# Substitutions in a minibinder against the molybdopterin synthase sulfur carrier subunit

The target is the sulfur carrier subunit of molybdopterin synthase from Bacillales, a protein involved in making the molybdenum cofactor. Its binding site spans several strands, neighboring loops and the C-terminal tail.

Target sequence: MISILFFAQLQESMGQAQMEVPLAGKTVAEVKAWLEKEYPLLSLGQVMTAVNEEFARDQTIVNEGDQVAFIPPISGG

Starting minibinder, 68 residues: SKIREAALKFAKSTYKSIEKEYPGGVESLIENTLEMFSTGHPKTAKALIKSEEDKRLYEELLEAWKNQ

A model of the two together, with the target as the first chain:
């Protein structure tokens, strides 16, 4: 299990700030793809990602118990 | 507010290191940082720390938040 934190408009789109998902062993990219499939209104292409308090790239592998934060741009326009 | 002032300083310092990877601009970073603290996730903001100055400003923000 990993914990996903949603900030700003992502929190609004999800209707919650946090969720637990069974995606340990996946890459950040795979986590994003899974979420976009399960929640089609969610867009994660332009987010900054942190794993356990460190900046993470799409190829970063998440492990059991990791916390993954998605931090989007707030002002679009 | 003292918290918003500290968040501004932290965001301006950290934004210099991440601006090409953070498309929302410094104002967006300020608001996201404040949200990290207000939702009980101040440690998420540590991901933005790249320098000793960033670390010092993080600790000032954390202290300001605790004293409110």
């Amino acid at each position: 299990m990993i914990s996903i934190l949603f900030f700003a408009q992502l929190q609004e789109s999800m209707g919650q700030a946090q969720m637990e998902v069974p995606l340990a062993g996946k890459t950040v990219a795979e986590v994003k793809a899974w979420l976009e499939k399960e929640y089609p209104l969610l867009s994660l292409g332009q987010v900054m990602t942190a794993v356990n308090e460190e900046f993470a790239r799409d190829q970063t592998i998440v492990n059991e118990g990791d916390q993954v934060a998605f931090i989007p741009p707030i002002s679009g326009g | 507010s003292k918290i918003r002032e500290a968040a501004l300083k932290f965001a301006k310092s950290t934004y210099k290191s991440i601006e090409k990877e953070y498309p929302g601009g410094v104002e967006s970073l300020i608001e996201n940082t404040l949200e990290m603290f207000s939702t009980g996730h101040p440690k998420t903001a540590k991901a933005l720390i790249k320098s000793e100055e960033d670390k010092r400003l993080y600790e000032e923000l954390l202290e300001a938040w605790k004293n409110q």

All structures and effects on binding described here are computed, and none has been tested by experiment. Each step modifies the parent sequence, meaning the best design so far, and is compared with it.

## Step 1: L48F

Binder Leu48, in helix 3, becomes phenylalanine. The starting design has no reliably modeled placement, so the leucine's contacts are unknown. Predicted binding by the L48F variant surpasses that of the parent sequence. Phe48 rests against target Met48 and Ile71, and its larger ring probably anchors the binder on these hydrophobic strand residues. L48F is carried forward.

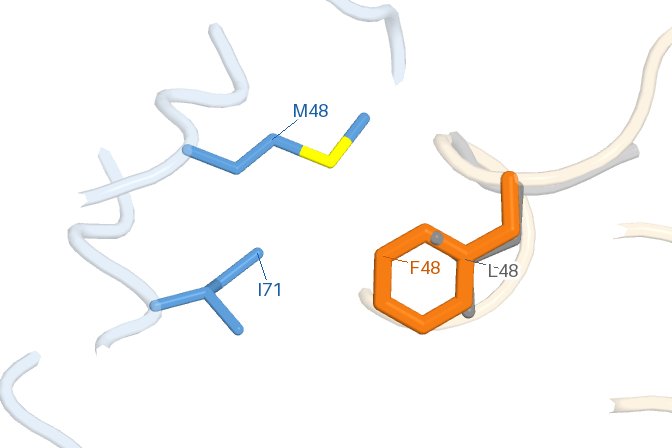
L48F, with the old side chain in gray, the new one in orange, and target Met48 and Ile71 in blue. Here and below, any dashes link polar atoms that lie close in one sampled model; the text follows the consensus of the predictions, so the two can differ.

## Step 2: G24N

Binder Gly24, a loop residue that grazes target Pro73, becomes asparagine. The modeled interaction loses strength against the parent sequence. Asn24 sits more fully against target Pro73, but binder Pro23 loses its packing on target Gln46, Val47 and Pro73. Glycine may permit a loop shape that seats the proline, and it is retained.

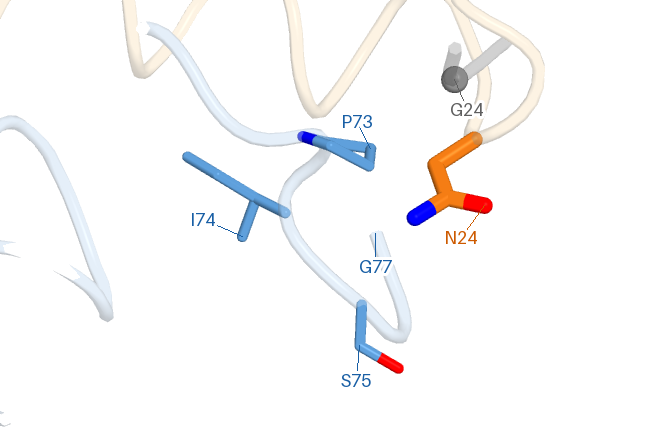
G24N beside target Pro73, Ile74, Ser75 and Gly77.

## Step 3: E21I, N32F and M36V

Binder Glu21, in helix 1, lies against target Phe55. In helix 2, Asn32 contacts target Ile71 and Ile74 and hydrogen-bonds to the Pro72 backbone, while binder Met36 covers target Phe7 and Ile71. According to the prediction, the E21I/N32F/M36V variant binds far worse than the parent sequence. It has no dependable placement and is dropped. Phenylalanine cannot make the asparagine's hydrogen bond, although any of the substitutions could be responsible.

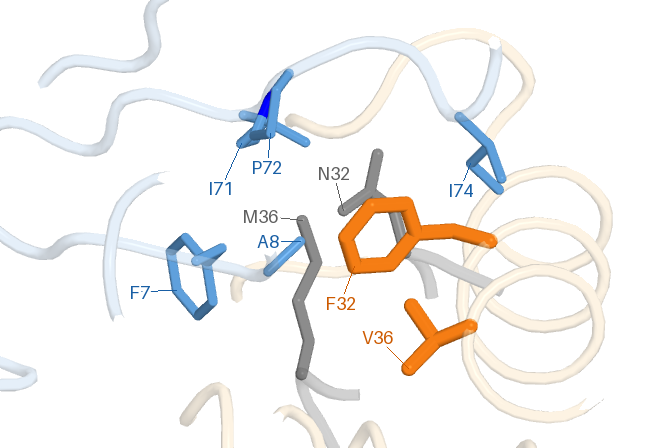
N32F and M36V with target Phe7, Ala8, Ile71, Pro72 and Ile74.

## Step 4: E31S

Serine replaces binder Glu31, which leans on target Ile74 from helix 2. The variant is expected to show much weaker binding than the parent sequence. Its position on the target becomes uncertain, perhaps because serine lacks the carbon stem that lets glutamate reach the isoleucine. E31S is discarded.

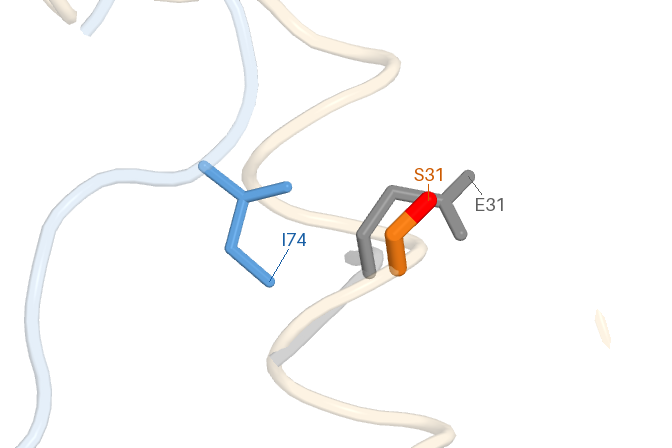
E31S near target Ile74, with the variant laid onto the parent's pose.

## Step 5: E35D and K50R

Binder Glu35, in helix 2, contacts target Phe7 and Ala8 and hydrogen-bonds to the Ala8 backbone. Binder loop residue Lys50 brushes target Phe55. With E35D and K50R, predicted binding appears enhanced. Asp35 only skims target Phe7, Ala8 and Ile74, Arg50 skims target Met48 and Phe55, and binder Ile18 loses its packing on target Met48. These contacts do not explain the gain. Both substitutions, which preserve charge, are carried forward.

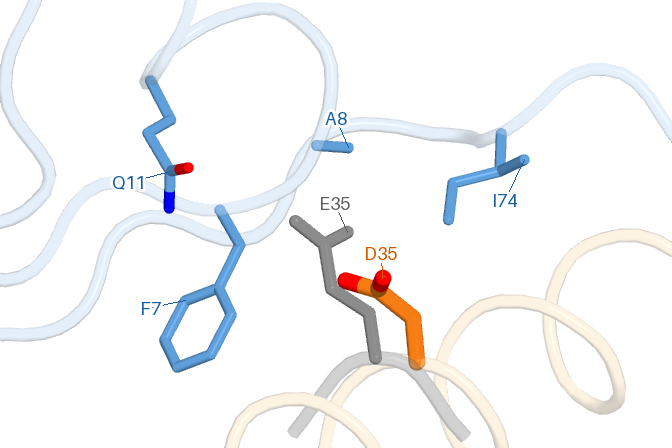
E35D with target Phe7, Ala8, Gln11 and Ile74.

## Step 6: S28Y

Tyrosine replaces binder Ser28, a helix 2 residue hydrogen-bonded to the backbone of target Ile74. Computed binding by this variant trails far behind that of the parent sequence. Tyr28 lies along target Pro73, Ile74 and Ser75, bonding to the backbones of the latter two, and binder Asp35 gains a hydrogen bond to target Ala8. However, binder Glu21 loses its salt bridge to target Arg57, and binder Pro23 and Glu31 lose their packing on target Val47 and Ile74, respectively. The bulky ring may shift the binder out of register, and Ser28 stays.

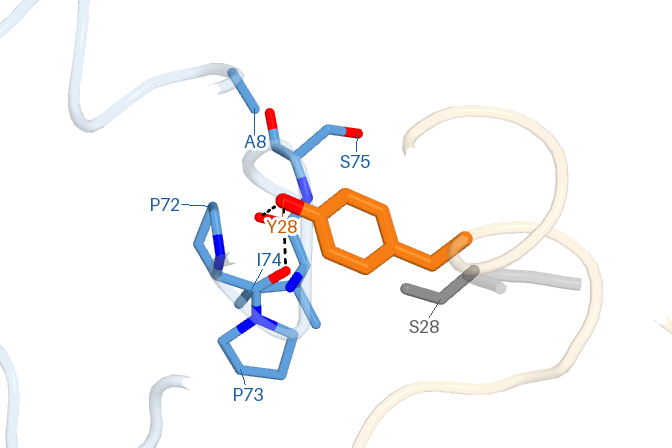
S28Y with target Ala8, Pro72, Pro73, Ile74 and Ser75.

## Step 7: T39S

Binder Thr39, in helix 2, lightly touches target Phe7 and becomes serine. The predicted interaction keeps roughly the strength of the parent sequence. Ser39 makes the same marginal contact, suggesting that the threonine's methyl group adds little. The parent sequence is unchanged.

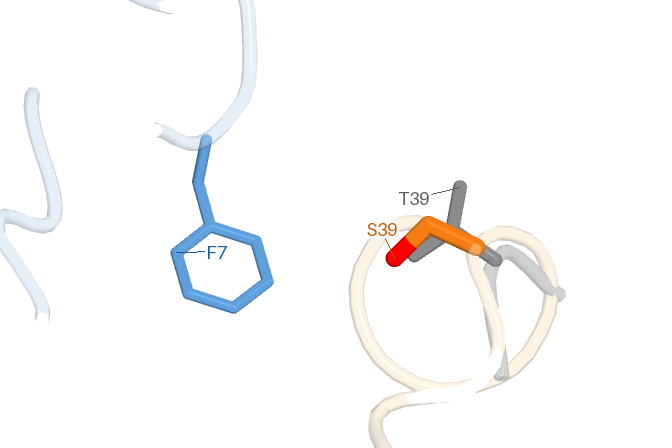
T39S beside target Phe7.

## Step 8: E21M and P23I

Binder Glu21 contacts target Phe55 and pairs with Arg57, while binder loop residue Pro23 nestles among target Gln46, Val47, Met48 and Pro73. The prediction has the E21M/P23I variant binding far worse than the parent sequence. No convincing complex forms, and the variant is dropped. Losing the salt bridge, the proline's rigidity or both could account for this.

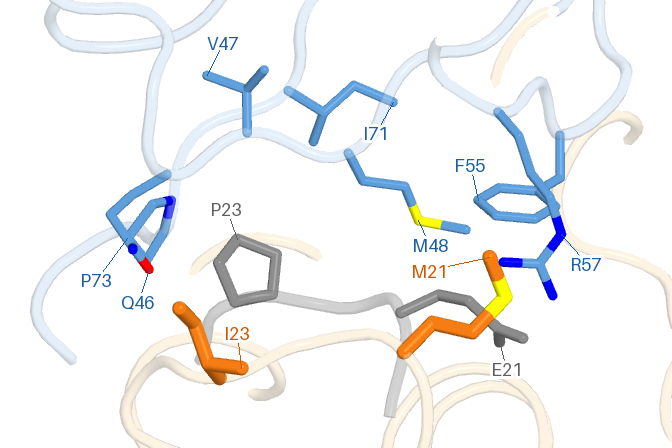
E21M and P23I laid onto the parent's pose, near target Gln46, Val47, Met48, Phe55, Arg57 and Pro73.

## Step 9: E31L, M36I and T39S

Along binder helix 2, Glu31 meets target Ile74, Met36 meets target Phe7 and Ile71, and Thr39 grazes target Phe7. The E31L/M36I/T39S variant is expected to show stronger binding than the parent sequence. Leu31 and Ile36 keep the same partners, and Ser39 now packs against target Phe7. Binder Ile18 regains target Met48, and binder Asp35 bonds to the target's Ala8 backbone.

Since T39S alone makes little difference, the gain probably involves Leu31 or Ile36, whose branched hydrocarbon side chains suit this nonpolar surface. All three substitutions are carried forward.

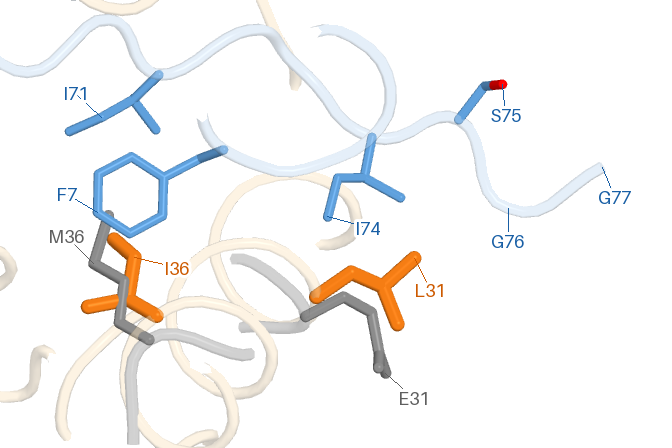
E31L and M36I with target Phe7, Ile71 and Ile74 through Gly77.

## Step 10: Y22R, P23V and F48S

Binder Tyr22, in a loop, and Phe48 both contact target Met48, with Phe48 also reaching target Ile71. Binder Pro23 rests on target Gln46, Val47 and Pro73. In the presence of Y22R, P23V and F48S, modeled binding appears greatly diminished. The binder cannot be placed reliably, plausibly because two aromatic rings leave the hydrophobic patch, though the proline's loss may also matter. None of these is kept.

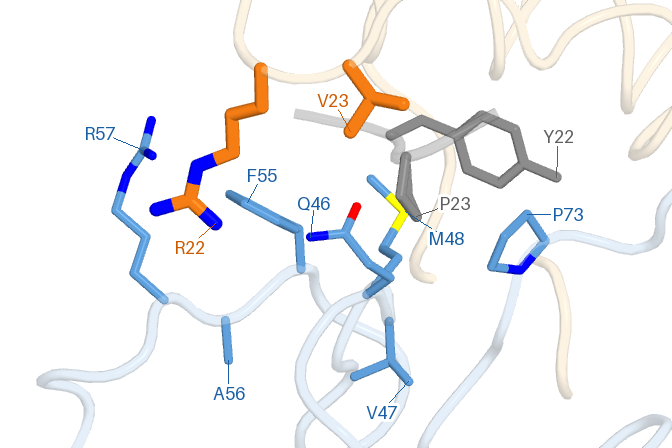
Y22R and P23V laid onto the parent's pose, near target Gln46, Val47, Met48, Phe55 and Pro73.

## Step 11: I18L and N32F

Binder Ile18, in helix 1, touches target Met48, and binder Asn32 bonds to the target's Pro72 backbone between Ile71 and Ile74. Predicted binding by the I18L/N32F variant falls far short of the parent sequence. It has no well-defined placement and is discarded. N32F recurs from step 3, which casts suspicion on the bulky ring without isolating its effect.

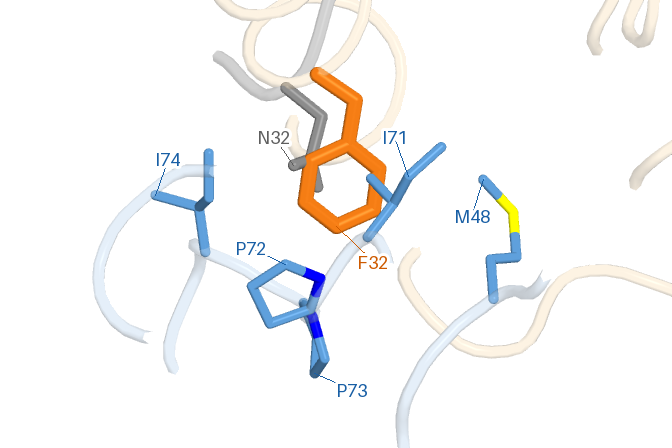
N32F with target Met48 and Ile71 through Ile74.

## Step 12: E19K and I36A

Binder Glu19, in helix 1, has no consistent target contact, whereas Ile36 sits on target Phe7 and Ile71. The computed interaction of the E19K/I36A variant loses much strength against the parent sequence. Its binding geometry is unresolved. Alanine is probably too small to cover the hydrophobic pair, although the charge reversal could contribute. Neither substitution is kept.

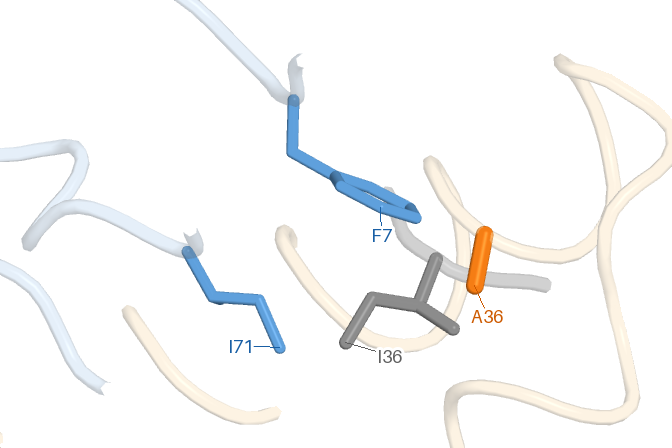
I36A beside target Phe7 and Ile71.

## Step 13: Y22W, D35Y and S39W

In the binder, Tyr22 contacts target Met48, Asp35 contacts target Ile74 and bonds to the Ala8 backbone, and Ser39 contacts target Phe7. According to the prediction, the Y22W/D35Y/S39W variant binds much worse than the parent sequence. No trustworthy placement emerges, possibly because the enlarged side chains crowd the interface. The variant is dropped.

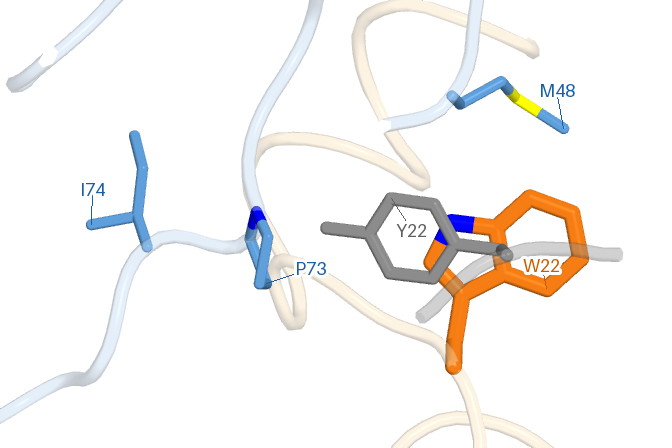
Y22W laid onto the parent's pose, near target Met48, Pro73 and Ile74.

## Step 14: D35S

Serine replaces binder Asp35, which bonds to the target's Ala8 backbone and lies against Ile74. The variant is expected to show weaker binding than the parent sequence. Ser35 only brushes those residues, the hydrogen bond disappears, and binder Asn32 loses its packing on target Ile71. Serine is likely too short to hold this part of helix 2 in place, and Asp35 stays.

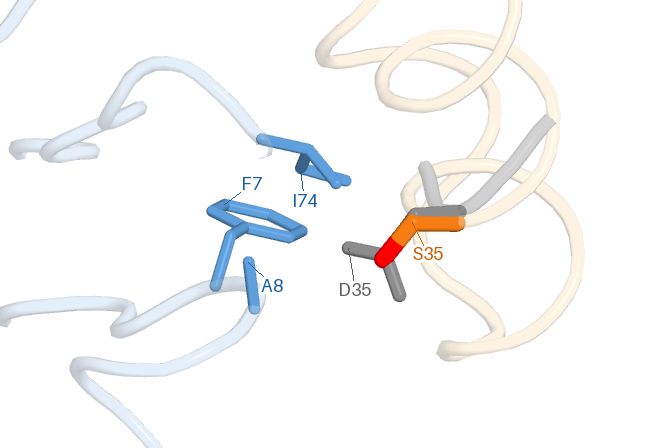
D35S with target Phe7, Ala8 and Ile74.

## Step 15: S28W and N32V

Binder Ser28 and Asn32 hydrogen-bond to the target backbone at Ile74 and Pro72, respectively. With S28W and N32V, predicted binding appears sharply diminished. Trp28 spreads over target Ala8, Gln9, Pro73 and Ile74 and bonds to the Pro73 backbone. Val32 retains only target Ile71, and binder Pro23 loses its packing. As in step 6, a large residue at position 28 may gain local contacts at the loop's expense, though valine's lost hydrogen bond could matter too. Neither is kept.

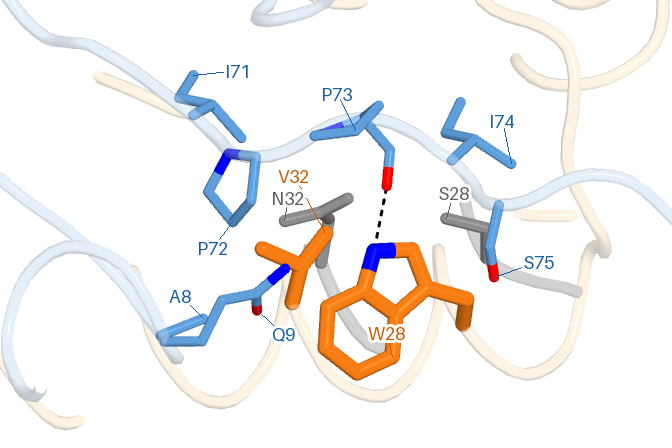
S28W and N32V with target Ala8, Gln9 and Ile71 through Ser75.

## Step 16: L31V, N32E and R50L

Binder Leu31 and Asn32 both touch target Ile74, with Asn32 also engaging target Ile71 and Pro72. Binder Arg50 rests on target Phe55. Modeled binding by the L31V/N32E/R50L variant trails the parent sequence by a wide margin. Val31 and Glu32 keep their packing partners, but the bond to target Pro72 is gone. Leu50 makes no stable contact, and binder Pro23 leaves target Gln46 and Val47. One possible cause is that charged glutamate cannot donate a hydrogen bond to a backbone carbonyl. The variant is discarded.

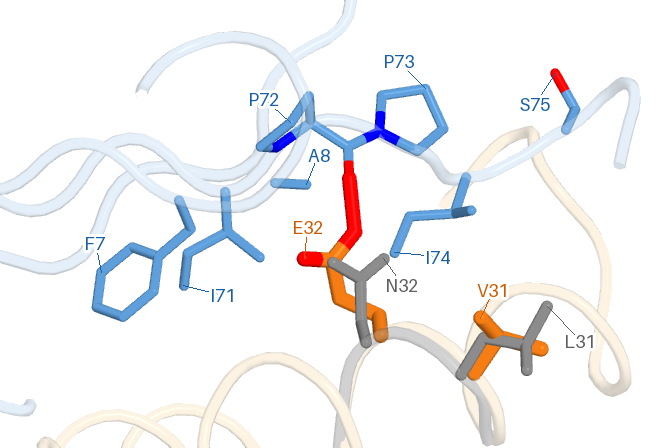
L31V and N32E with target Phe7, Ala8 and Ile71 through Ser75.

## Step 17: T44Y

Tyrosine replaces binder Thr44, which contacts target Phe7 and Ile71 from helix 3. The predicted interaction loses a great deal of strength against the parent sequence. Tyr44 reaches target Leu5, Phe7, Ala50, Glu53 and Ala69 and hydrogen-bonds to Gln67. Meanwhile, binder Ile18, Glu21 and Pro23 lose their packing on target Met48, Phe55 and Val47, respectively. The ring may act as a wedge that lifts helix 1 and its loop. Thr44 stays.

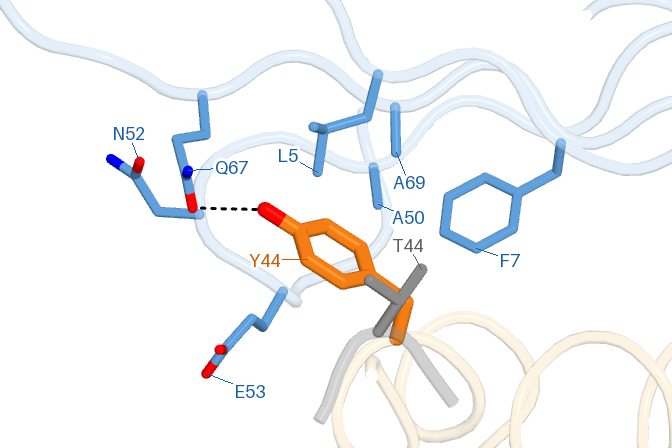
T44Y with target Leu5, Phe7, Ala50, Glu53, Gln67 and Ala69.

## The resulting design

The best design comes from step 9 and carries E31L, E35D, M36I, T39S, L48F and K50R. It has a confidently modeled interface and is predicted to bind far better than the start.

Final sequence: SKIREAALKFAKSTYKSIEKEYPGGVESLILNTLDIFSSGHPKTAKAFIRSEEDKRLYEELLEAWKNQ

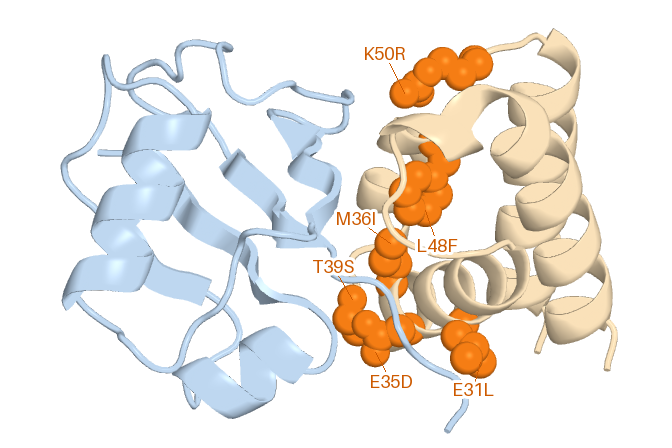
The whole final complex, with the target pale blue, the binder pale orange and side chains that differ from the start as orange spheres.

## What this target wants from a binder

The predictions favor hydrophobic cover over target Phe7, Met48, Ile71 and Ile74. An aromatic ring at binder position 48 has the clearest support, joined by aromatic Tyr22 and aliphatic Ile18, Leu31 and Ile36.

Around this core, they favor short polar side chains that bond to the target backbone: binder Ser28 to target Ile74, Asn32 to Pro72, and Asp35 to Ala8. At the edge, the preferred design pairs binder Glu21 with target Arg57 and keeps the binder's Pro23 and Gly24 loop intact.

The predictions disfavor large aromatics at binder positions 28 and 44, where new contacts come with losses elsewhere, as well as serine at 31 or 35 and asparagine at 24. Replacing Asn32 or shrinking Ile36 also looks risky, although that evidence comes only from combined substitutions.